# Nanobody substitutions against an addiction module toxin from Patescibacteria group

The target is an addiction module toxin, possibly one domain of a longer protein. The binder is a single-domain nanobody of 116 residues.

Target sequence: MYSIIRTKAFERSYKRLKQSGMKEQVIDSLKNVIDTLASGKTLASNHRDHKLTGYFSEYRECHVRPNLLLVYQIDHGNLILILVDIGSHPYLFG

Starting nanobody: QVQLVESGGGLVRTGGSLRLSCAASGSSFFIPAVKWYRQAPGLQREWIATIKSLGRTEYASSVEGRFTGSRENEETVYLYLNNLEPEDTAVYYCEVLVLRGGASYWGQGTQVTVSS

Computed backbone of the complex, before any changes:
Amino acid sequence: MYSIIRTKAFERSYKRLKQSGMKEQVIDSLKNVIDTLASGKTLASNHRDHKLTGYFSEYRECHVRPNLLLVYQIDHGNLILILVDIGSHPYLFG
Amino acid sequence: QVQLVESGGGLVRTGGSLRLSCAASGSSFFIPAVKWYRQAPGLQREWIATIKSLGRTEYASSVEGRFTGSRENEETVYLYLNNLEPEDTAVYYCEVLVLRGGASYWGQGTQVTVSS
């Protein structure tokens, strides 16, 4: 299992989403995505997991939902999963 | 809302050492990489080092072997300047790009002066 690090940005963005009425099924989907990543396993293709480009190429993003993205870093050598941020595409990259 | 502050500059003799820091404050954000630049009087700003998010470092040839970068945490990186020479006299700046909006932020700079 990987060590999970939640950045301050992720914590605040997640809190905002929960306060806006995040449905239980979305929370469950996020937990499943995080658990899969923390197990070192590949996400199913529907999550469209991929590396970001350019300046942010150390990051990956995946779709928890079509309009809800998780931005993360993963270091397989040190078994570290960093939850960098979460939100819609315009919120994250706007 | 996001502020970068460089610190640790000063006056040192040739062969001396300084530790510069780049600290971010303000709204919550994650800093993916910190780039260090310097600008000597009358010259263009030059890139000297990059400290990546997981601690890997890259250096310009002019400072490699003498300068060492490290990441302390999400908000703070250090640049250790060793074996300083008068040619290292400059204002040192850090730059970050923030994930949200792709905005670039710069600090005000910190003066390093190396006397012979």

Both chains are numbered sequentially from the first residue shown, so nanobody positions do not follow an antibody numbering scheme. Every structure and every outcome on this page is computed; none has been tested at the bench.

## The site

The target surface combines three kinds of chemistry. One helix supplies positive charge through K8, R12 and R16, with A9 and S13 between them. Neighbouring strands offer V71, Q73, I82 and V84 along with the acidic D75 and D85. Around these lie aromatic residues: F56 and Y59 in a loop, and Y91 and F93 near the C-terminus.

In the starting model, the nanobody meets this surface with all three CDR loops and a stretch of framework. CDR1 places F30 against T7, Y59 and V84, and P32 against F56 and Y59. CDR2 brings K52 to E58 and L54 to D75 and I82. Framework residues E74 and E75 reach K8. CDR3 sets L97 and L99 among the aromatics and R100 near S13, D85, Y91 and L92.

Each variant below is built on the current lead, meaning the best design so far, and is compared with it. The starting nanobody is the first lead.

## V34->T

With V34->T installed, the binder is predicted to prove superior to the starting design, so T34 is carried forward. Residue 34 is in CDR1, but neither the old valine nor the new threonine has a steady contact with the target. The substitution trades a nonpolar side chain for a polar one of similar size. The contacts do not explain the gain.

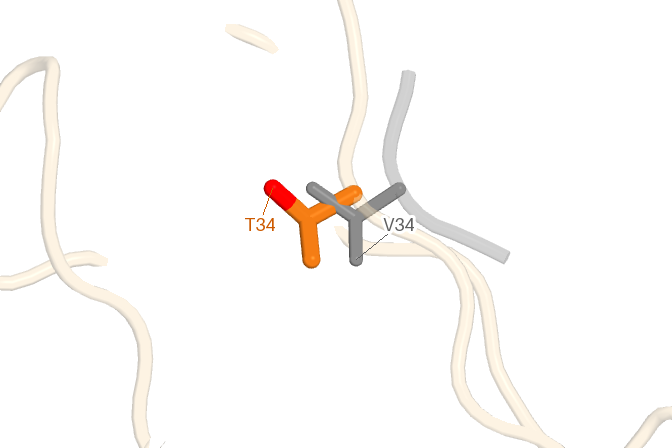
V34->T in close-up, with the old side chain in gray, the new one in orange and no target residue close enough to be drawn. Only one of the repeated predictions is pictured each time, with dashes for its possible hydrogen bonds; the description keeps to bonds found in a majority of the models.

## P32->S/L97->Y

P32->S/L97->Y is expected to leave the binder less potent than the current lead, which stays as it was. In CDR1, S32 keeps what P32 had: contact with F56 and Y59 and a backbone hydrogen bond to Y59. In CDR3, Y97 still rests against Y55 and F56, as L97 does. Nearby, R100 gains a salt bridge with D85 and contact with L92 but gives up a hydrogen bond to the backbone of Y91. Nothing here clearly accounts for the loss, and the pair cannot be separated.

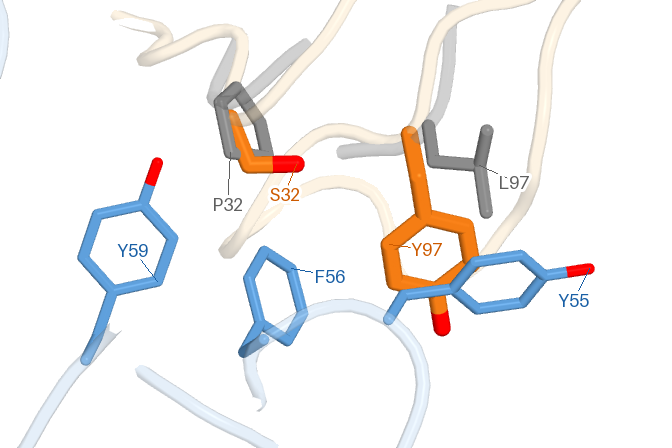
P32->S/L97->Y in close-up, with target residues Y55, F56 and Y59.

## F29->G/P32->S

When F29->G/P32->S is introduced into the current lead, predicted binding is greatly improved, and both substitutions are carried forward. F29, in CDR1, only grazes A9, and G29 does little more, brushing A9 and R12. S32 again keeps the proline's contacts with F56 and Y59. Elsewhere, L54 reaches Q73, L99 moves from F93 to Y59, and R100 swaps a hydrogen bond to the backbone of Y91 for one to S13. S28 loses its contact with R12. A large aromatic side chain with so little contact probably has little to lose here, but that does not explain the size of the gain, and the two substitutions share the credit.

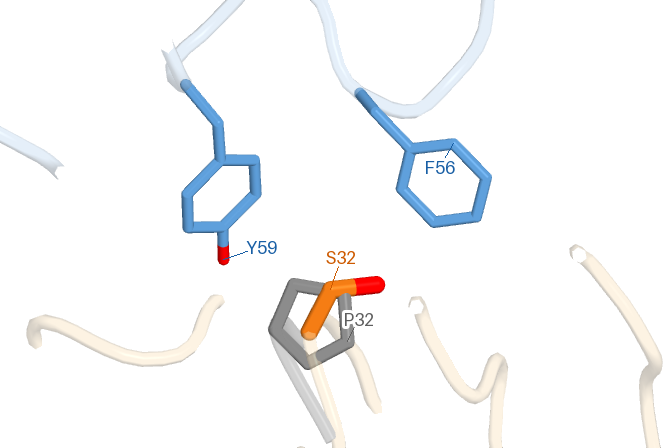
P32->S in close-up, with target residues F56 and Y59.

## F30->L/R100->Q

Binding of the F30->L/R100->Q variant is predicted to be far worse than that of the current lead, which is retained. In the lead, F30 of CDR1 lies against T7, Y59 and V84. R100 of CDR3 forms a salt bridge with D85, hydrogen bonds to S13 and Y91, and contacts with Y91 and L92. The variant's model is too uncertain to show what replaces them. One likely factor is that neutral glutamine cannot form the salt bridge, but this pair does not show how much each substitution costs.

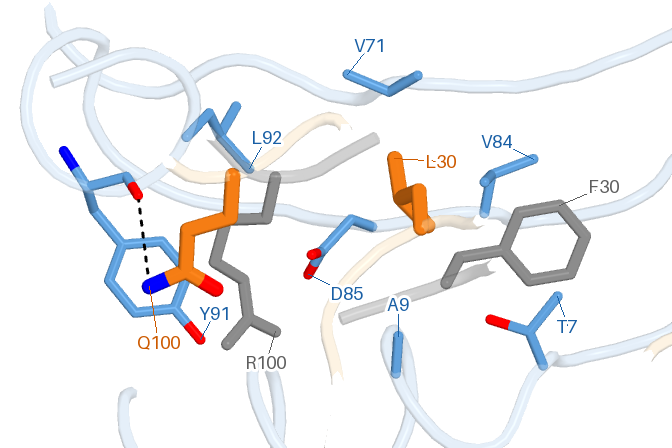
F30->L/R100->Q in close-up, with target residues T7, A9, V71, V84, D85, Y91 and L92.

## S28->T/R100->F

With S28->T/R100->F installed, the binder is predicted to prove far inferior, and the lead is unchanged. S28, in CDR1, contributes a backbone hydrogen bond to R12, while R100 has the contacts described above. The new placement is again too uncertain to read. Phenylalanine has no charge to offer D85, which plausibly hurts, though the share due to S28->T remains unknown.

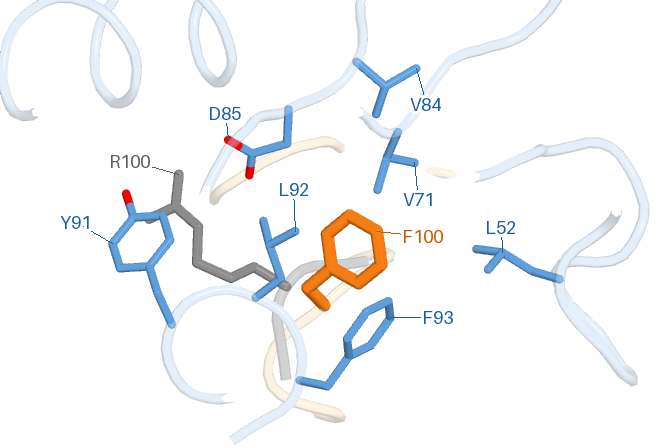
R100->F in close-up, with target residues L52, V71, V84, D85, Y91, L92 and F93.

## R100->K

R100->K is expected to make the binder far less potent than the current lead, which stays in place. This variant changes R100 alone. K100 merely skims Y91 and L92; the salt bridge with D85 and the hydrogen bonds to S13 and Y91 are gone, and L99 loses its contact with Y59. Lysine keeps the positive charge but has fewer hydrogen-bonding groups than arginine, so charge alone seems not to be enough here.

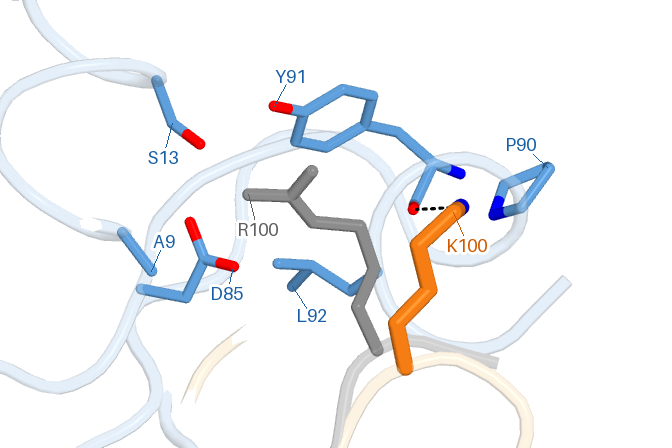
R100->K in close-up, with target residues A9, S13, D85, P90, Y91 and L92.

## G29->N/F30->S

When G29->N/F30->S is introduced into the current lead, predicted binding is severely weakened, and neither substitution is kept. N29 touches A9 only lightly, much as G29 does. At position 30, contact with T7, Y59 and V84 gives way to a single hydrogen bond from the serine side chain to the backbone of V84. S32 and S53 both lose hydrogen bonds to Y59, and S28 exchanges its backbone hydrogen bond to R12 for simple contact. Serine is probably too small to fill the space of the aromatic ring, although N29 may contribute to the loss.

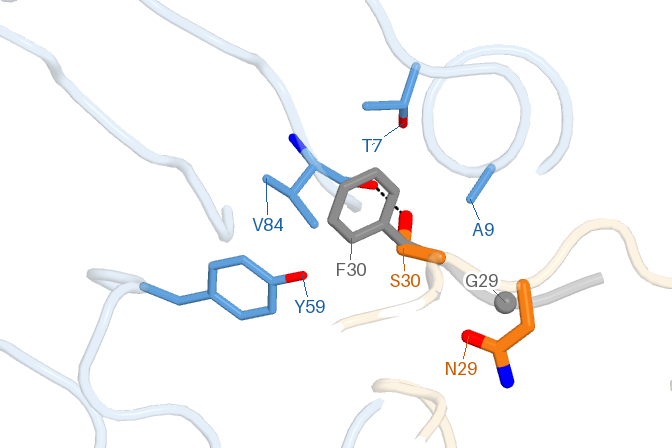
G29->N/F30->S in close-up, with target residues T7, A9, Y59 and V84.

## R100->Q

Binding of the R100->Q variant is predicted to be far worse than that of the current lead, which remains. With position 100 changed alone, Q100 keeps one hydrogen bond to D85 and loses the salt bridge, the hydrogen bonds to S13 and Y91, and the contacts with Y91 and L92. A neutral side chain can still hydrogen-bond to an acid, but it cannot supply the opposite charge, which likely matters at D85.

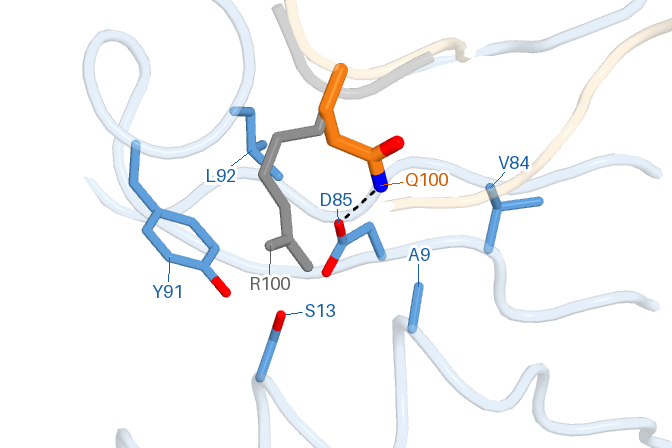
R100->Q in close-up, with target residues A9, S13, V84, D85, Y91 and L92.

## S28->D/G101->R

With S28->D/G101->R installed, the binder is predicted to prove superior, and both substitutions join the lead. D28 keeps the backbone hydrogen bond to R12 and adds salt bridges with R12 and R16. In CDR3, residue 101 keeps its backbone-to-backbone hydrogen bond with L92, while the new arginine side chain hydrogen-bonds to the backbone of Y91 and lies against F93 and G94. Placing a negative charge beside two arginines is a plausible source of gain, but R101 also adds contacts, and the pair does not divide the credit.

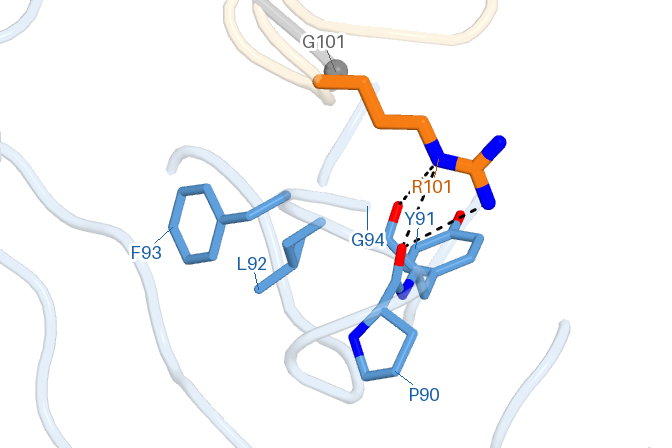
G101->R in close-up, with target residues P90, Y91, L92, F93 and G94.

## F30->R

F30->R is expected to make the binder far less potent than the current lead, which is unchanged. F30 sits against T7, Y59 and V84, and the model with R30 is too uncertain to assign new contacts. A charged side chain is probably a poor match for a spot lined in part by nonpolar V84.

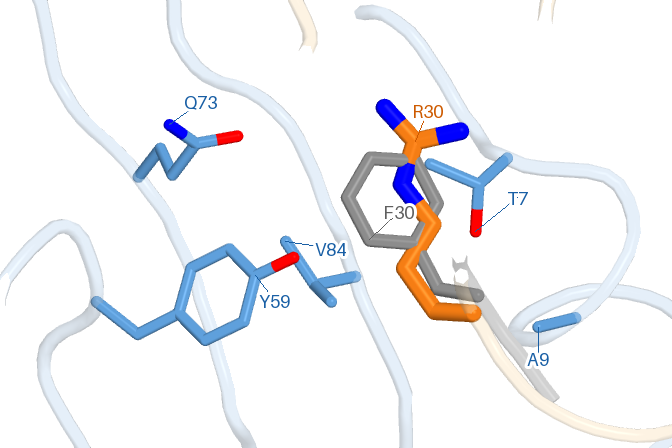
F30->R in close-up, with target residues T7, A9, Y59, Q73 and V84.

## F30->H

When F30->H is introduced into the current lead, predicted binding is improved, and H30 is carried forward. The histidine keeps contact with Y59 and V84 and adds a hydrogen bond to Y59. It gives up contact with T7, and R101 loses its hydrogen bond to the backbone of Y91. Histidine is both aromatic and polar, so it can plausibly keep the ring contacts while also bonding to the tyrosine.

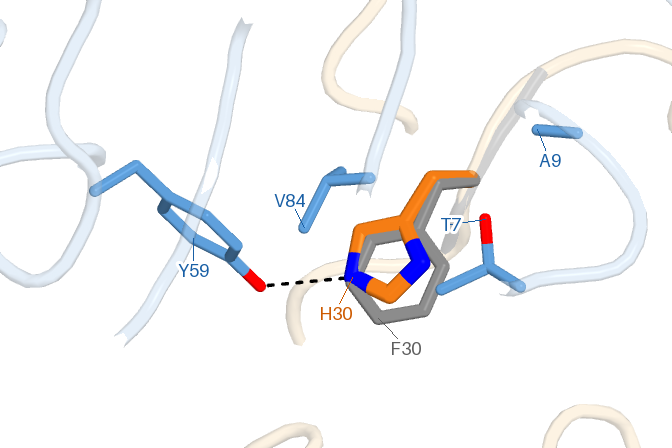
F30->H in close-up, with target residues T7, A9, Y59 and V84.

## L99->V/R101->T

Binding of the L99->V/R101->T variant is predicted to be far worse than that of the current lead, which stays. L99, in CDR3, touches F56, Y59 and V71; V99 keeps the first two and loses V71. R101 now hydrogen-bonds to the backbone of P90, pairs backbone-to-backbone with L92 and lies against F93 and G94, whereas T101 has no steady contact at all. H30 regains T7, but L54 loses Q73. Both new side chains are smaller, which probably leaves contacts unfilled; the two costs cannot be separated.

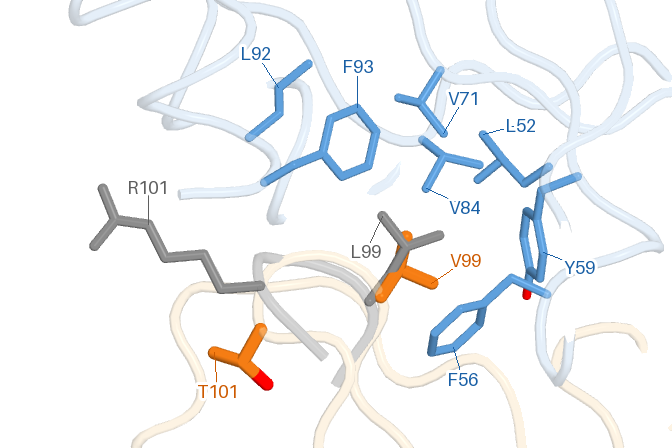
L99->V/R101->T in close-up, with target residues L52, F56, Y59, V71, V84, L92 and F93.

## R100->P/R101->Y

With R100->P/R101->Y installed, the binder is predicted to prove far inferior, and the lead holds. R100 still has its salt bridge with D85 and its hydrogen bonds to S13 and Y91, despite sitting near the like charge of R16. No reliable contacts can be read for P100 or Y101. Proline brings no charge to D85, a likely part of the loss, but Y101 changes at the same time.

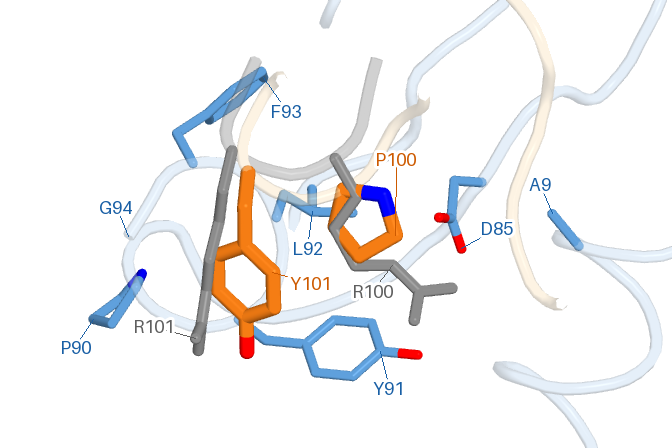
R100->P/R101->Y in close-up, with target residues A9, D85, P90, Y91, L92, F93 and G94.

## L99->I

L99->I is expected to make the binder less potent than the current lead, which is kept. I99 touches L52, F56, Y59 and V84 but no longer V71. H30 gains T7, while R101 loses its hydrogen bond to the backbone of P90. Isoleucine is as large and as nonpolar as leucine but differently branched, so shape may be what matters.

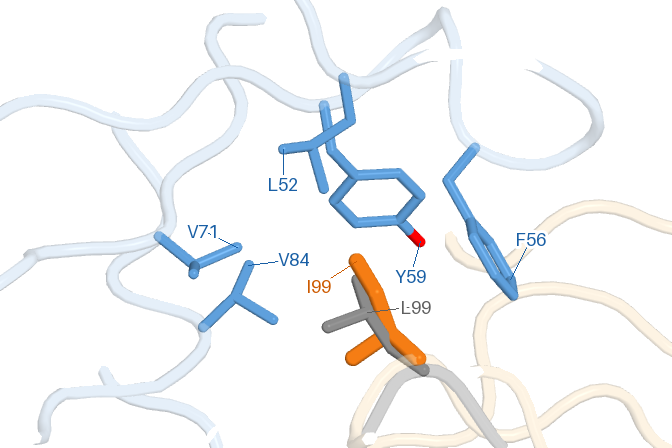
L99->I in close-up, with target residues L52, F56, Y59, V71 and V84.

## S27->E/R100->K

When S27->E/R100->K is introduced into the current lead, predicted binding is weakened, and neither substitution is kept. E27, in CDR1, retains the backbone hydrogen bond to R12 that S27 makes. K100 holds the salt bridge with D85, the hydrogen bond to Y91 and contact with Y91 and L92, but not the hydrogen bond to S13. Around them, D28 loses its salt bridge with R16, E75 its contact with K8, and R101 its hydrogen bond to the backbone of P90. Lysine's smaller hydrogen-bonding capacity may contribute, though E27 could share the blame.

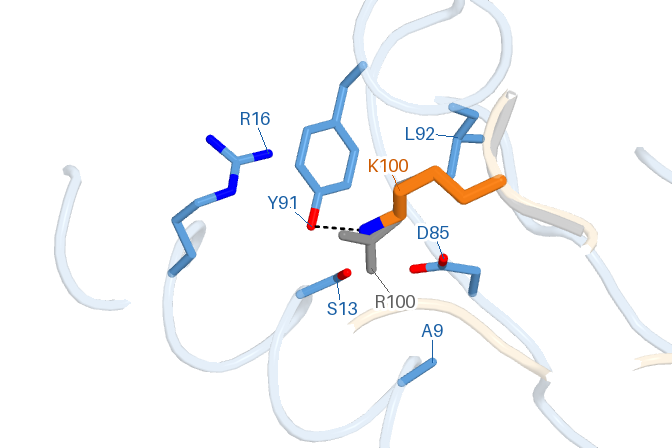
R100->K in close-up, with target residues A9, S13, R16, D85, Y91 and L92.

## R101->Y

Binding of the R101->Y variant is predicted to be worse than that of the current lead, which remains. Y101 keeps the backbone pairing with L92 and the contacts with F93 and G94. What disappears is the side-chain hydrogen bond to the backbone of P90. Tyrosine has fewer hydrogen-bonding groups than arginine, which fits that loss.

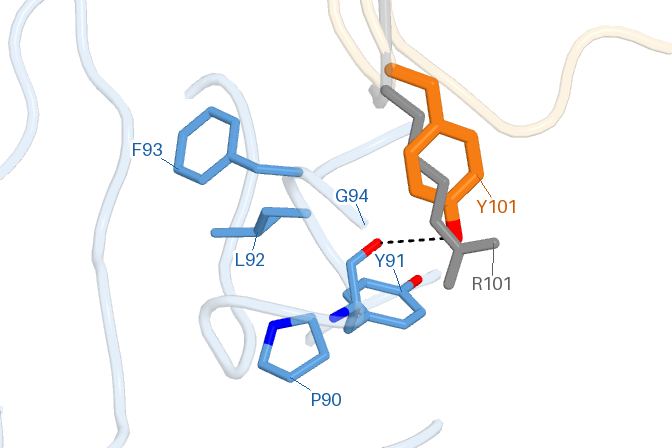
R101->Y in close-up, with target residues P90, Y91, L92, F93 and G94.

## R100->Y/G102->M

With R100->Y/G102->M installed, the binder is predicted to prove far inferior, and the lead is unchanged. Y100 touches only Y91. M102 settles against F56 and F93, where G102 has just a glancing contact with F56. R101 shifts its hydrogen bond from the backbone of P90 to that of Y91, and D28 loses R16. The added nonpolar contact apparently does not make up for the lost charge pairing with D85, though M102 may carry a cost of its own.

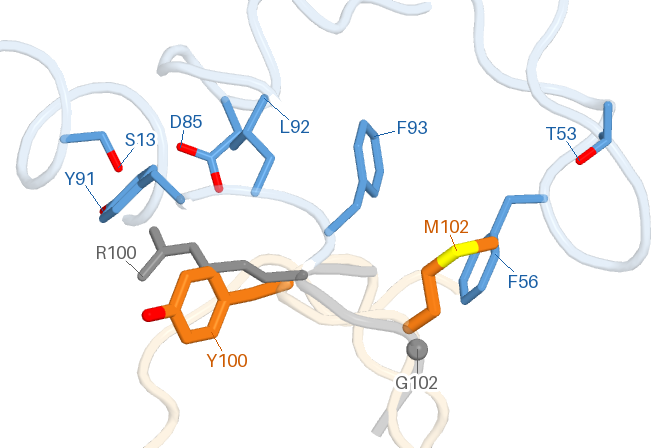
R100->Y/G102->M in close-up, with target residues S13, T53, F56, D85, Y91, L92 and F93.

## G29->L

G29->L is expected to make the binder far less potent than the current lead, which stays. L29 only brushes A9, despite its greater size. S27 and D28 both lose their backbone hydrogen bonds to R12, and D28 loses its salt bridge with R16, although it now rests against R12 and K35 touches Y55. The bulkier side chain probably disturbs its neighbours without earning contact itself.

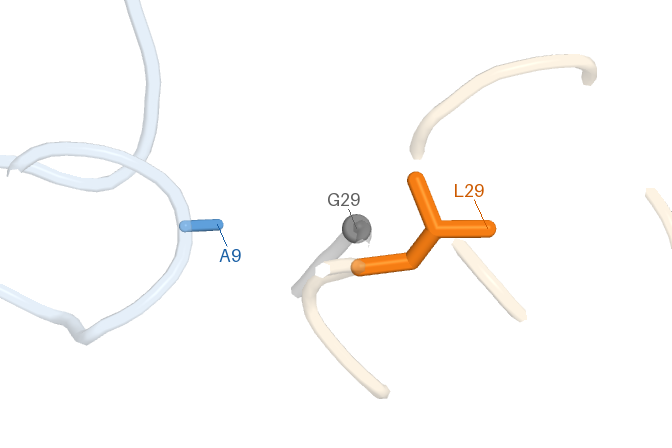
G29->L in close-up, with target residue A9.

## S53->R/R101->T

When S53->R/R101->T is introduced into the current lead, predicted binding is severely weakened, and the lead is retained. S53, in CDR2, hydrogen-bonds to Y59 and Q73; R53 loses both and lies against I82 instead. T101 has no steady contact, so the interactions with P90, L92, F93 and G94 vanish, and L99 loses Y59. Threonine is much shorter than arginine, which plausibly explains the empty space at 101, but the share due to R53 is unresolved.

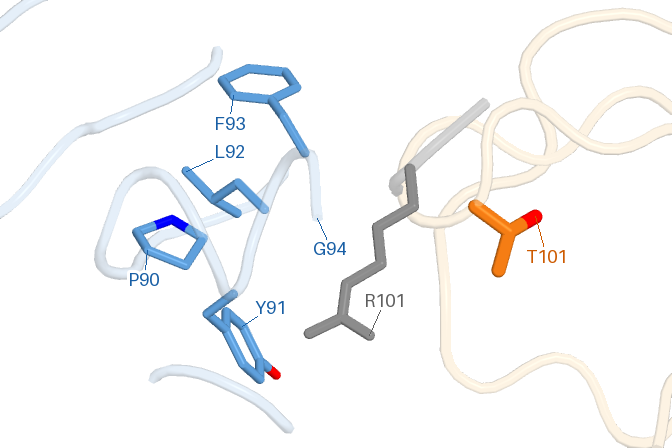
R101->T in close-up, with target residues P90, Y91, L92, F93 and G94.

## The overall best design

The overall best is the F30->H variant, which carries F29->G, P32->S, S28->D, G101->R and V34->T as well. It is predicted to bind far better than the starting nanobody, and its modelled interface is confident.

Final nanobody: QVQLVESGGGLVRTGGSLRLSCAASGSDGHISATKWYRQAPGLQREWIATIKSLGRTEYASSVEGRFTGSRENEETVYLYLNNLEPEDTAVYYCEVLVLRRGASYWGQGTQVTVSS

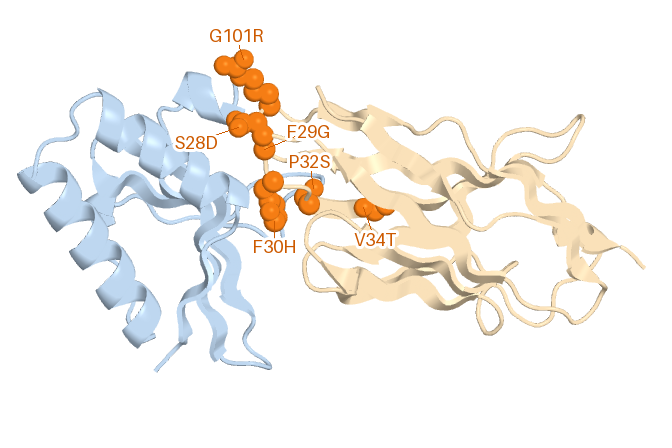
The whole final complex, with the target in pale blue, the binder in pale orange and the side chains that differ from the start as orange spheres.

## What this target wants from a binder

The predictions favor arginine at position 100 above all. It answers D85 with charge while hydrogen-bonding to S13 and Y91. Glutamine and lysine each fail there alone, and every pair that replaces R100 also loses.

Position 30 favors an aromatic side chain against Y59 and V84, with histidine preferred to phenylalanine. Arginine fails there alone; leucine and serine fail in pairs, so their own cost is less certain.

Position 99 favors leucine among F56, Y59 and V71. Isoleucine is worse alone, and valine loses alongside another change. At 101, arginine is favored over tyrosine, and threonine appears only in losing pairs.

Beside R12 and R16, an acid at 28 looks promising, though it arrives together with R101. Position 29 favors glycine over leucine, and bulk there earns little contact. S32 keeps the proline's contacts but is only ever tried in pairs, and the benefit of T34 has no visible cause.

K52, L54, E74 and E75 also touch the target in the final model, but no variant changes them, so their importance is untested. The predictions advise against giving up the charge at 100, shortening the side chain at 101 or adding bulk at 29.